Fitting an antibody to a Pectobacterium helix-turn-helix protein

This site poses a mixed chemical problem: charged helix surfaces lie beside hydrophobic side chains and a short loop with exposed backbone. The target is an HTH araC/xylS-type domain-containing protein from Pectobacterium, and the binder is an antibody Fv. All structures and binding effects here are computed, not measured.

Target: MVATLRRRLSAEQTRFDVLLLETRMQHAMMLVQTTSWSMQRLAEACGYKSSARFSEQFKNRFGCSPTKIR

Starting binder: VH: EVQLVESGGGLVQPGGSLRLSCAASGFTDSEFNMHWVRQAPGQGLEWVAYINLYFNFKSYADSVKGRFTISADTSKNTAYLQMNSLRAEDTAVYYCARERFGLLNPKGNWRLDYWGQGTLVTVSS VL: DIQMTQSPSSLSASVGDRVTITCRASQSIGDYLAWYQQKPGKAPKLLIYSADYLQSGVPSRFSGSRSGTDFTLTISSLQPEDFATYYCQQAHVDTDFFTFGQGTKVEIK

The predicted pose of the binder on its target:
């Protein structure tokens, strides 16, 4: 039953990854609302190498880019 | 089961105002954007504006900025488009459409998956 | 400012033909492009999202593809009900603007 266990582990990793992303996006929202940091600085603080990737994930979570919050 | 119904279209003189409504029903989640898209007679589709119903954030096309205001009443699941200083080039069928977003299936985001049937606005002397 | 250049503006084809419609973005938009079909007097209908994902209920003769900033809608075997105008649509992550291509009218010979 190794295949069944691997499917269960993959599903748990997916759930964990989504929870981490949710936590990171809530932190991003707080920083967007409380700072005047550039998009690149916000991205770096949230663990992203590029502001484009950061903005994409932010928009996936909140339905708008970070610049619309400000 | 999702349904969008536009209303409020009609004939108006240049410089006049009109308010469109988009009533939504059948939604099972609260995290989506509502869009207005217009189509002038014999022309293509033109995006007008959206509102994020959860956070009340708004974006407008440059062609309408300063003249149109999008708003929402979440207790009625209704979006509105207040159109002021209307011009002949604003003559169009106005559609409302839903944009889905979320973290669980991001490939399905940023698409207009449900559309109303449209309401006609005619700006003429 | 992202421009979407859709081509051709119109085409005529026979039932059974393979039809290809192209959209080019003026800058990178990733995979966030959708295709819509609109028949006269009707609201647009979503066909393809995320460049190449088929919307539920859409016939498998429709497909999408991406190469860089070029996006293609293909109808593998044109049917009489595919007479319509087709639009691409993008949403760029950083701008919160949505832009449609100019449309491609497909006429059946």
């Amino acid at each position: 039953m190794v295949a069944t266990l691997r499917r269960r582990l993959s599903a748990e990793q997916t759930r964990f990854d989504v929870l981490l992303l949710e936590t990171r996006m809530q932190h991003a929202m707080m920083l967007v609302q409380t700072t005047s940091w550039s998009m690149q600085r916000l991205a770096e603080a949230c663990g992203y190498k590029s502001s484009a990737r950061f903005s994409e994930q932010f928009k996936n979570r909140f339905g708008c880019s970070p610049t619309k919050i400000r | 089961e999702v349904q969008l119904v536009e209303s409020g279209g009609g004939l108006v003189q240049p410089g006049g105002s009109l308010r469109l409504s988009c009533a939504a029903s059948g939604f099972t989640d609260s995290e989506f954007n509502m869009h207005w898209v217009r189509q002038a007679p014999g022309q293509g589709l033109e995006w007008v504006a959206y509102i994020n119903l959860y956070f009340n954030f708004k974006s407008y096309a440059d062609s309408v900025k300063g003249r149109f205001t999008i708003s929402a009443d979440t207790s009625k699941n209704t979006a509105y488009l207040q159109m002021n200083s209307l011009r002949a080039e604003d003559t169009a069928v106005y559609y409302c459409a839903r944009e889905r977003f979320g973290l669980l299936n991001p490939k399905g985001n940023w698409r207009l998956d449900y559309w109303g049937q449209g309401t006609l606005v005619t700006v003429s002397s | 400012d992202i421009q979407m250049t859709q081509s051709p503006s119109s085409l005529s084809a026979s039932v059974g033909d393979r039809v290809t419609i192209t959209c080019r973005a003026s800058q990178s938009i990733g995979d966030y492009l959708a295709w819509y079909q609109q028949k006269p007097g009707k609201a647009p209908k979503l066909l393809i999202y995320s460049a190449d994902y088929l919307q539920s209920g859409v016939p498998s003769r429709f497909s999408g593809s991406r190469s860089g900033t070029d996006f293609t809608l293909t109808i593998s075997s044109l049917q009489p009900e595919d007479f319509a105008t087709y639009y691409c649509q993008q949403a760029h992550v950083d701008t919160d603007f949505f832009t449609f291509g100019q449309g491609t009218k497909v006429e059946i010979k």

Numbering runs sequentially along each chain, not by an antibody scheme. Binder residues are marked heavy or light, and each mutant is compared with the template, the best design so far.

1. Does heavy G102W + light F98N raise affinity, lower it or leave it alone? Prediction: affinity-reducing. In the template, heavy G102 in CDR-H3 makes a backbone-to-backbone hydrogen bond with target N60, while light F98 grazes target K59. The mutant has no reliable pose, but tryptophan may crowd that close backbone approach.

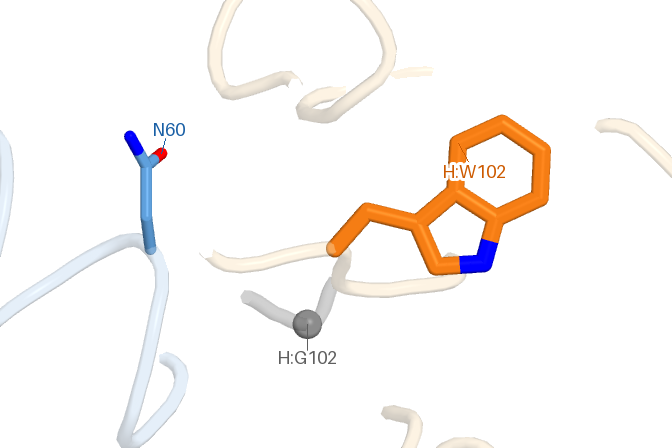
Heavy G102W beside target N60, with old side chains gray, new ones orange and target residues blue. Here and below, any dashes link polar atoms that lie close in one sampled model; some don't hold up in repeat predictions, and the text doesn't count them.

2. Does heavy N52I + light V93K make the binder stick better? Prediction: no, it binds worse. Heavy N52 in CDR-H2 hydrogen-bonds to the backbone of target F62, which isoleucine's side chain cannot do. Light V93 in CDR-L3 rests against target E56. Lysine might pair with that acid, but no dependable pose emerges to show it.

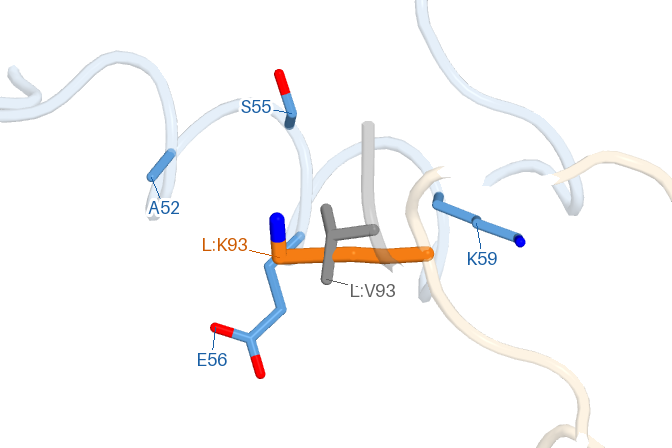
Light V93K near target A52, S55, E56 and K59.

3. With heavy F55R + heavy G102N, does the binder become less sticky? Prediction: yes, less sticky. Heavy F55 in CDR-H2 lies against target M29 and F62, a greasy patch that seems ill suited to arginine. The glycine at target N60 also goes. With the pose uncertain, either change could be responsible.

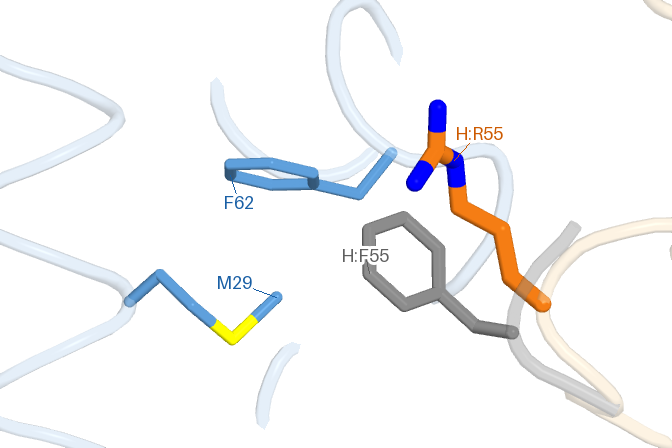
Heavy F55R, laid onto the template's pose, with target M29 and F62.

4. Is heavy F57L + light V93A + light T95V a stronger binder, a weaker one or no different? Prediction: stronger, and it becomes the template. Heavy L57 keeps phenylalanine's contacts with target C64 and I69 and adds K68. Light A93 touches target S55 as well as E56. Light T95 only brushed target K68, whereas V95 bonds to target K59 through its backbone. Hydrogen bonds also form from the heavy K58 backbone to target K68 and from heavy W110 to target N60, though light D96 loses its salt bridge to target K59. Smaller side chains may let the loops settle closer.

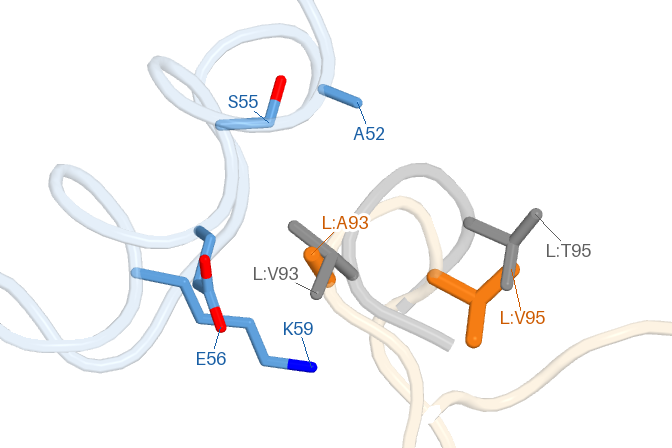
Light V93A and light T95V with target A52, S55, E56 and K59.

5. How does heavy L57I + heavy L103T + heavy R111Y affect affinity? Prediction: it falls sharply. Heavy L103 in CDR-H3 nestles among target L21, E22, N60 and R61, a space that the shorter, polar threonine probably fills poorly. Isoleucine shifts the branch point at heavy 57, and heavy R111 had no lasting contact. No convincing pose is found to separate these effects.

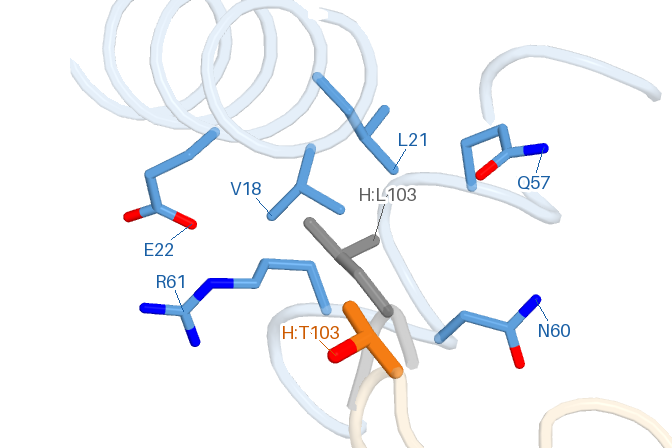
Heavy L103T among target V18, L21, E22, Q57, N60 and R61.

6. Does heavy Y54L + light Y32W improve binding? Prediction: yes, and both changes carry forward. Heavy Y54 in CDR-H2 had no stable contact, but leucine reaches target F62, plausibly extending the hydrophobic patch. In CDR-L1, light W32 preserves tyrosine's packing and hydrogen bond with target E56, since indole also offers a ring and a donor.

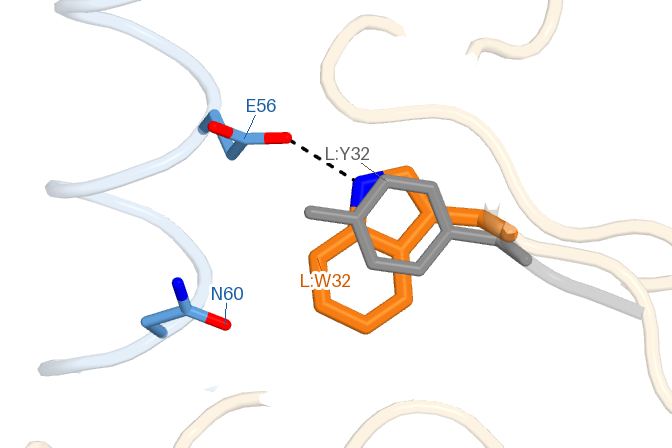
Light Y32W with target E56 and N60.

7. Does heavy N52A + heavy F55L + light V95L loosen the grip? Prediction: yes, greatly. Heavy N52 bonds to the backbone of target F62 and G63 in this template, and alanine lacks the necessary amide. Heavy F55 covers target M29, F62 and I69, while light V95 holds target K59 by its backbone. How the leucines sit is unclear, as the pose is unreliable.

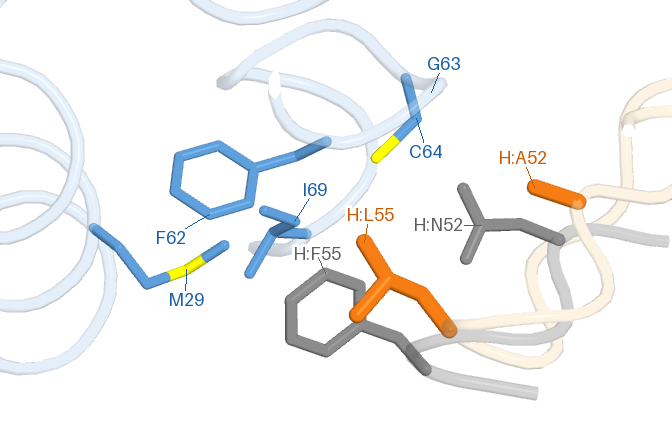
Heavy F55L and heavy N52A with target M29, F62, G63, C64 and I69.

8. Stronger, weaker or unchanged: where does heavy Y50N + heavy N52F + heavy F55Q fall? Prediction: much weaker, without a trustworthy pose. Heavy Y50 only skims target G63 and C64. The other changes put a ring where an amide bonded to backbone and an amide where a ring covered hydrophobic residues, likely mismatching both.

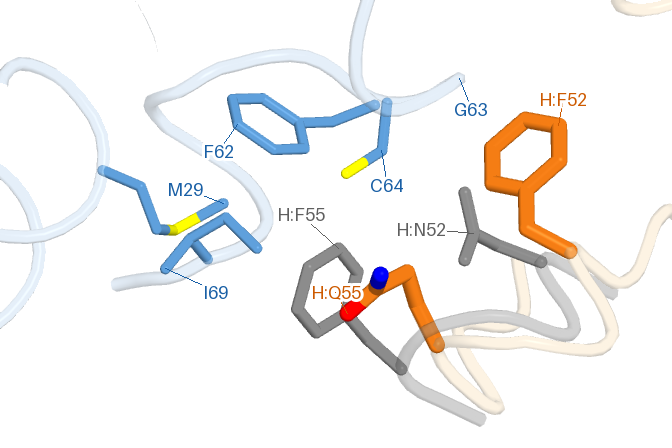
Heavy N52F and heavy F55Q, laid onto the template's pose, with target M29, F62, G63, C64 and I69.

9. Is heavy Y50W + light A91S affinity-enhancing, reducing or neutral? Prediction: affinity-enhancing, so this is the new template. The larger ring at heavy 50 in CDR-H2 turns a glancing touch into packing against target C64. Light 91 goes from no regular contact to brushing target K59. Heavy N52 loses its bond to target G63 but keeps F62. The added packing may explain the gain, though neither change is tested alone.

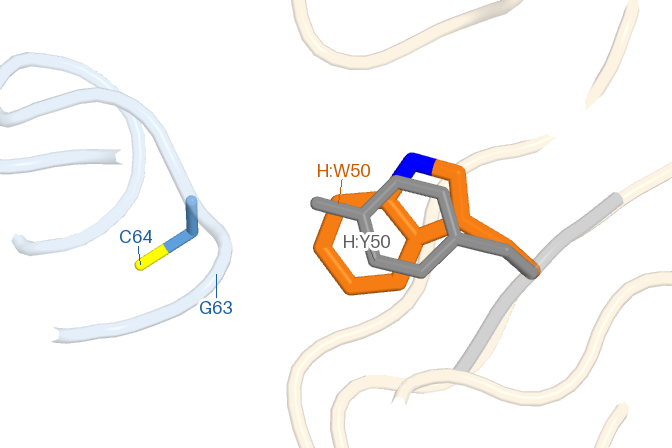
Heavy Y50W beside target G63 and C64.

10. Does light H92A + light D94E help the binder stick? Prediction: no, binding stays about level, and the template stands. Light 92 in CDR-L3 bonds to target K59 through its backbone, which alanine preserves. The longer light E94 gives up aspartate's hydrogen bond to target S55 and merely grazes target A52 and S65. Heavy W110 trades its bond to target N60 for packing, and light A93 leaves target S55. New contacts from heavy L103 and L104 to target V18 perhaps compensate.

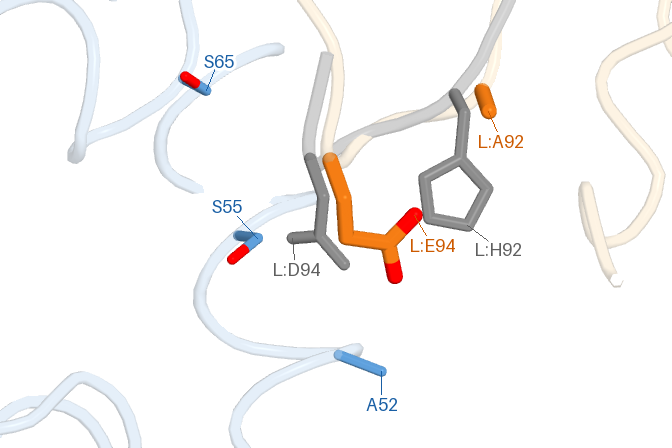
Light D94E and light H92A with target A52, S55 and S65.

11. Is heavy L57M + heavy S59Y + heavy G102T less sticky? Prediction: yes, far less. Heavy L57 sits against target C64 and K68, and heavy S59 hydrogen-bonds to that lysine. Tyrosine may be too long to keep this bond, and threonine may obstruct the backbone approach to target N60. No credible pose is available to check either idea.

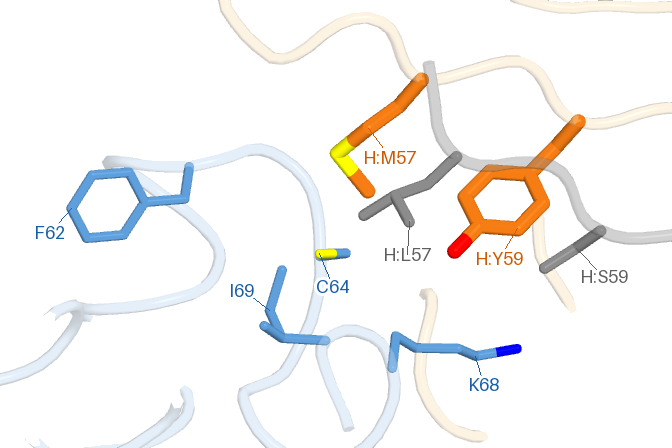
Heavy L57M and heavy S59Y with target F62, C64, K68 and I69.

12. Does heavy N109S + light D94E bind more strongly, more weakly or the same? Prediction: more weakly. Heavy N109 in CDR-H3 hydrogen-bonds to target N60; serine substitutes bonds involving backbone. Light E94 again misses the bond to target S55. Heavy L103 and W110 lose their packing and hydrogen bond, respectively, at target N60, and heavy L54 leaves target F62. Both changes also appear in other combinations, and the cost here may lie in these accumulated losses.

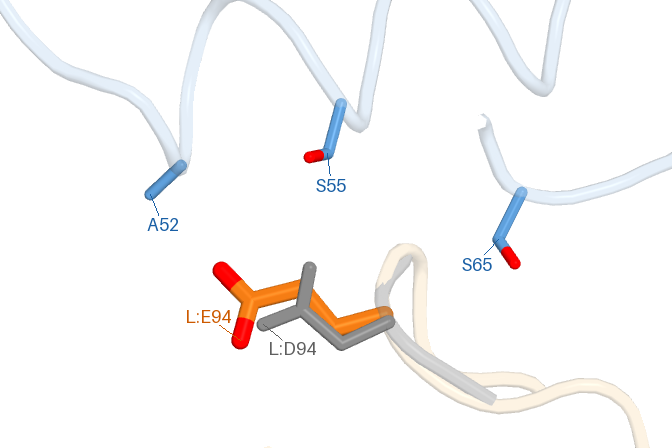
Light D94E near target A52, S55 and S65.

13. What does heavy F55L + heavy N109S + light H92A do to affinity? Prediction: roughly nothing, so the template stays. Heavy L55 keeps target M29 but loses F62 and I69. Heavy S109 barely reaches target K59 and N60, while light A92 retains its backbone bond. Heavy L103 and W110 again loosen at target N60, and light D94 releases target S55. The contacts do not explain the tolerance, but it suggests heavy F55L alone did not sink mutant 7.

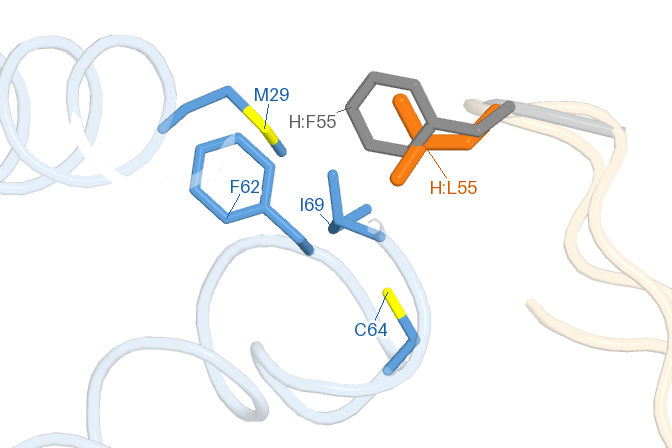
Heavy F55L with target M29, F62, C64 and I69.

14. Does heavy G102F + heavy L103I + light A93G tighten binding? Prediction: no, binding is much worse and the pose doubtful. Phenylalanine adds bulk where glycine meets target N60, isoleucine reshapes the packing beside target L21 and E22, and glycine removes the methyl facing target S55 and E56. Every mutant replacing heavy G102 has fared poorly, suggesting little room there.

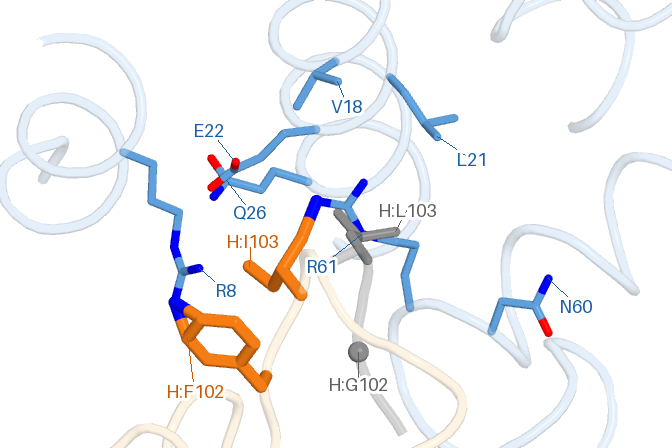
Heavy L103I and heavy G102F with target R8, V18, L21, E22, Q26, N60 and R61.

15. Does heavy N52L + heavy N109G + light D96E weaken the hold? Prediction: yes, severely, leaving no reliable pose. The heavy changes remove amides that bond to target F62 and N60. Light D96 in CDR-L3 hydrogen-bonds to both backbone and side chain of target S65 and leans on target K68. Glutamate keeps the charge but may overshoot.

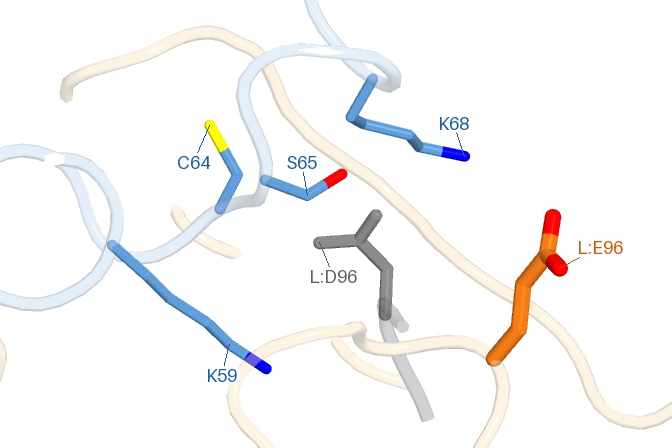
Light D96E, laid onto the template's pose, with target K59, C64, S65 and K68.

The best design is mutant 9, carrying heavy Y50W + Y54L + F57L and light Y32W + A91S + V93A + T95V. Its predicted binding is far better than the start's, with moderate confidence in the modelled interface.

Final binder: VH: EVQLVESGGGLVQPGGSLRLSCAASGFTDSEFNMHWVRQAPGQGLEWVAWINLLFNLKSYADSVKGRFTISADTSKNTAYLQMNSLRAEDTAVYYCARERFGLLNPKGNWRLDYWGQGTLVTVSS VL: DIQMTQSPSSLSASVGDRVTITCRASQSIGDWLAWYQQKPGKAPKLLIYSADYLQSGVPSRFSGSRSGTDFTLTISSLQPEDFATYYCQQSHADVDFFTFGQGTKVEIK

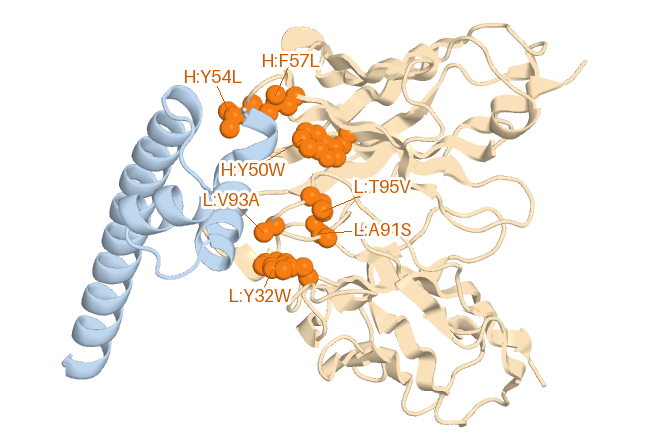
The final complex, with the target pale blue, the binder pale orange and changed side chains as orange spheres.

What does this target want? The predictions favor hydrophobic cover over target M29, F62, C64 and I69, supplied by heavy W50, L54, L57 and phenylalanine or leucine at heavy 55. They favor compact polar groups against its loop: heavy N33 and N52 at the G63 and F62 backbone, and light D96 at S65. Along the helices, they keep heavy G102 and W110 at target N60, heavy L103 by target L21, heavy E31 paired with target R61, and light W32 and a small light A93 at target E56. Light 92 and 95 hold target K59 by backbone bonds.

The modelled results argue against any side chain at heavy 102, losing the amide at heavy 52, polar residues at heavy 55 and β-branched ones at heavy 103. Each warning is an inference, since these changes always came with others.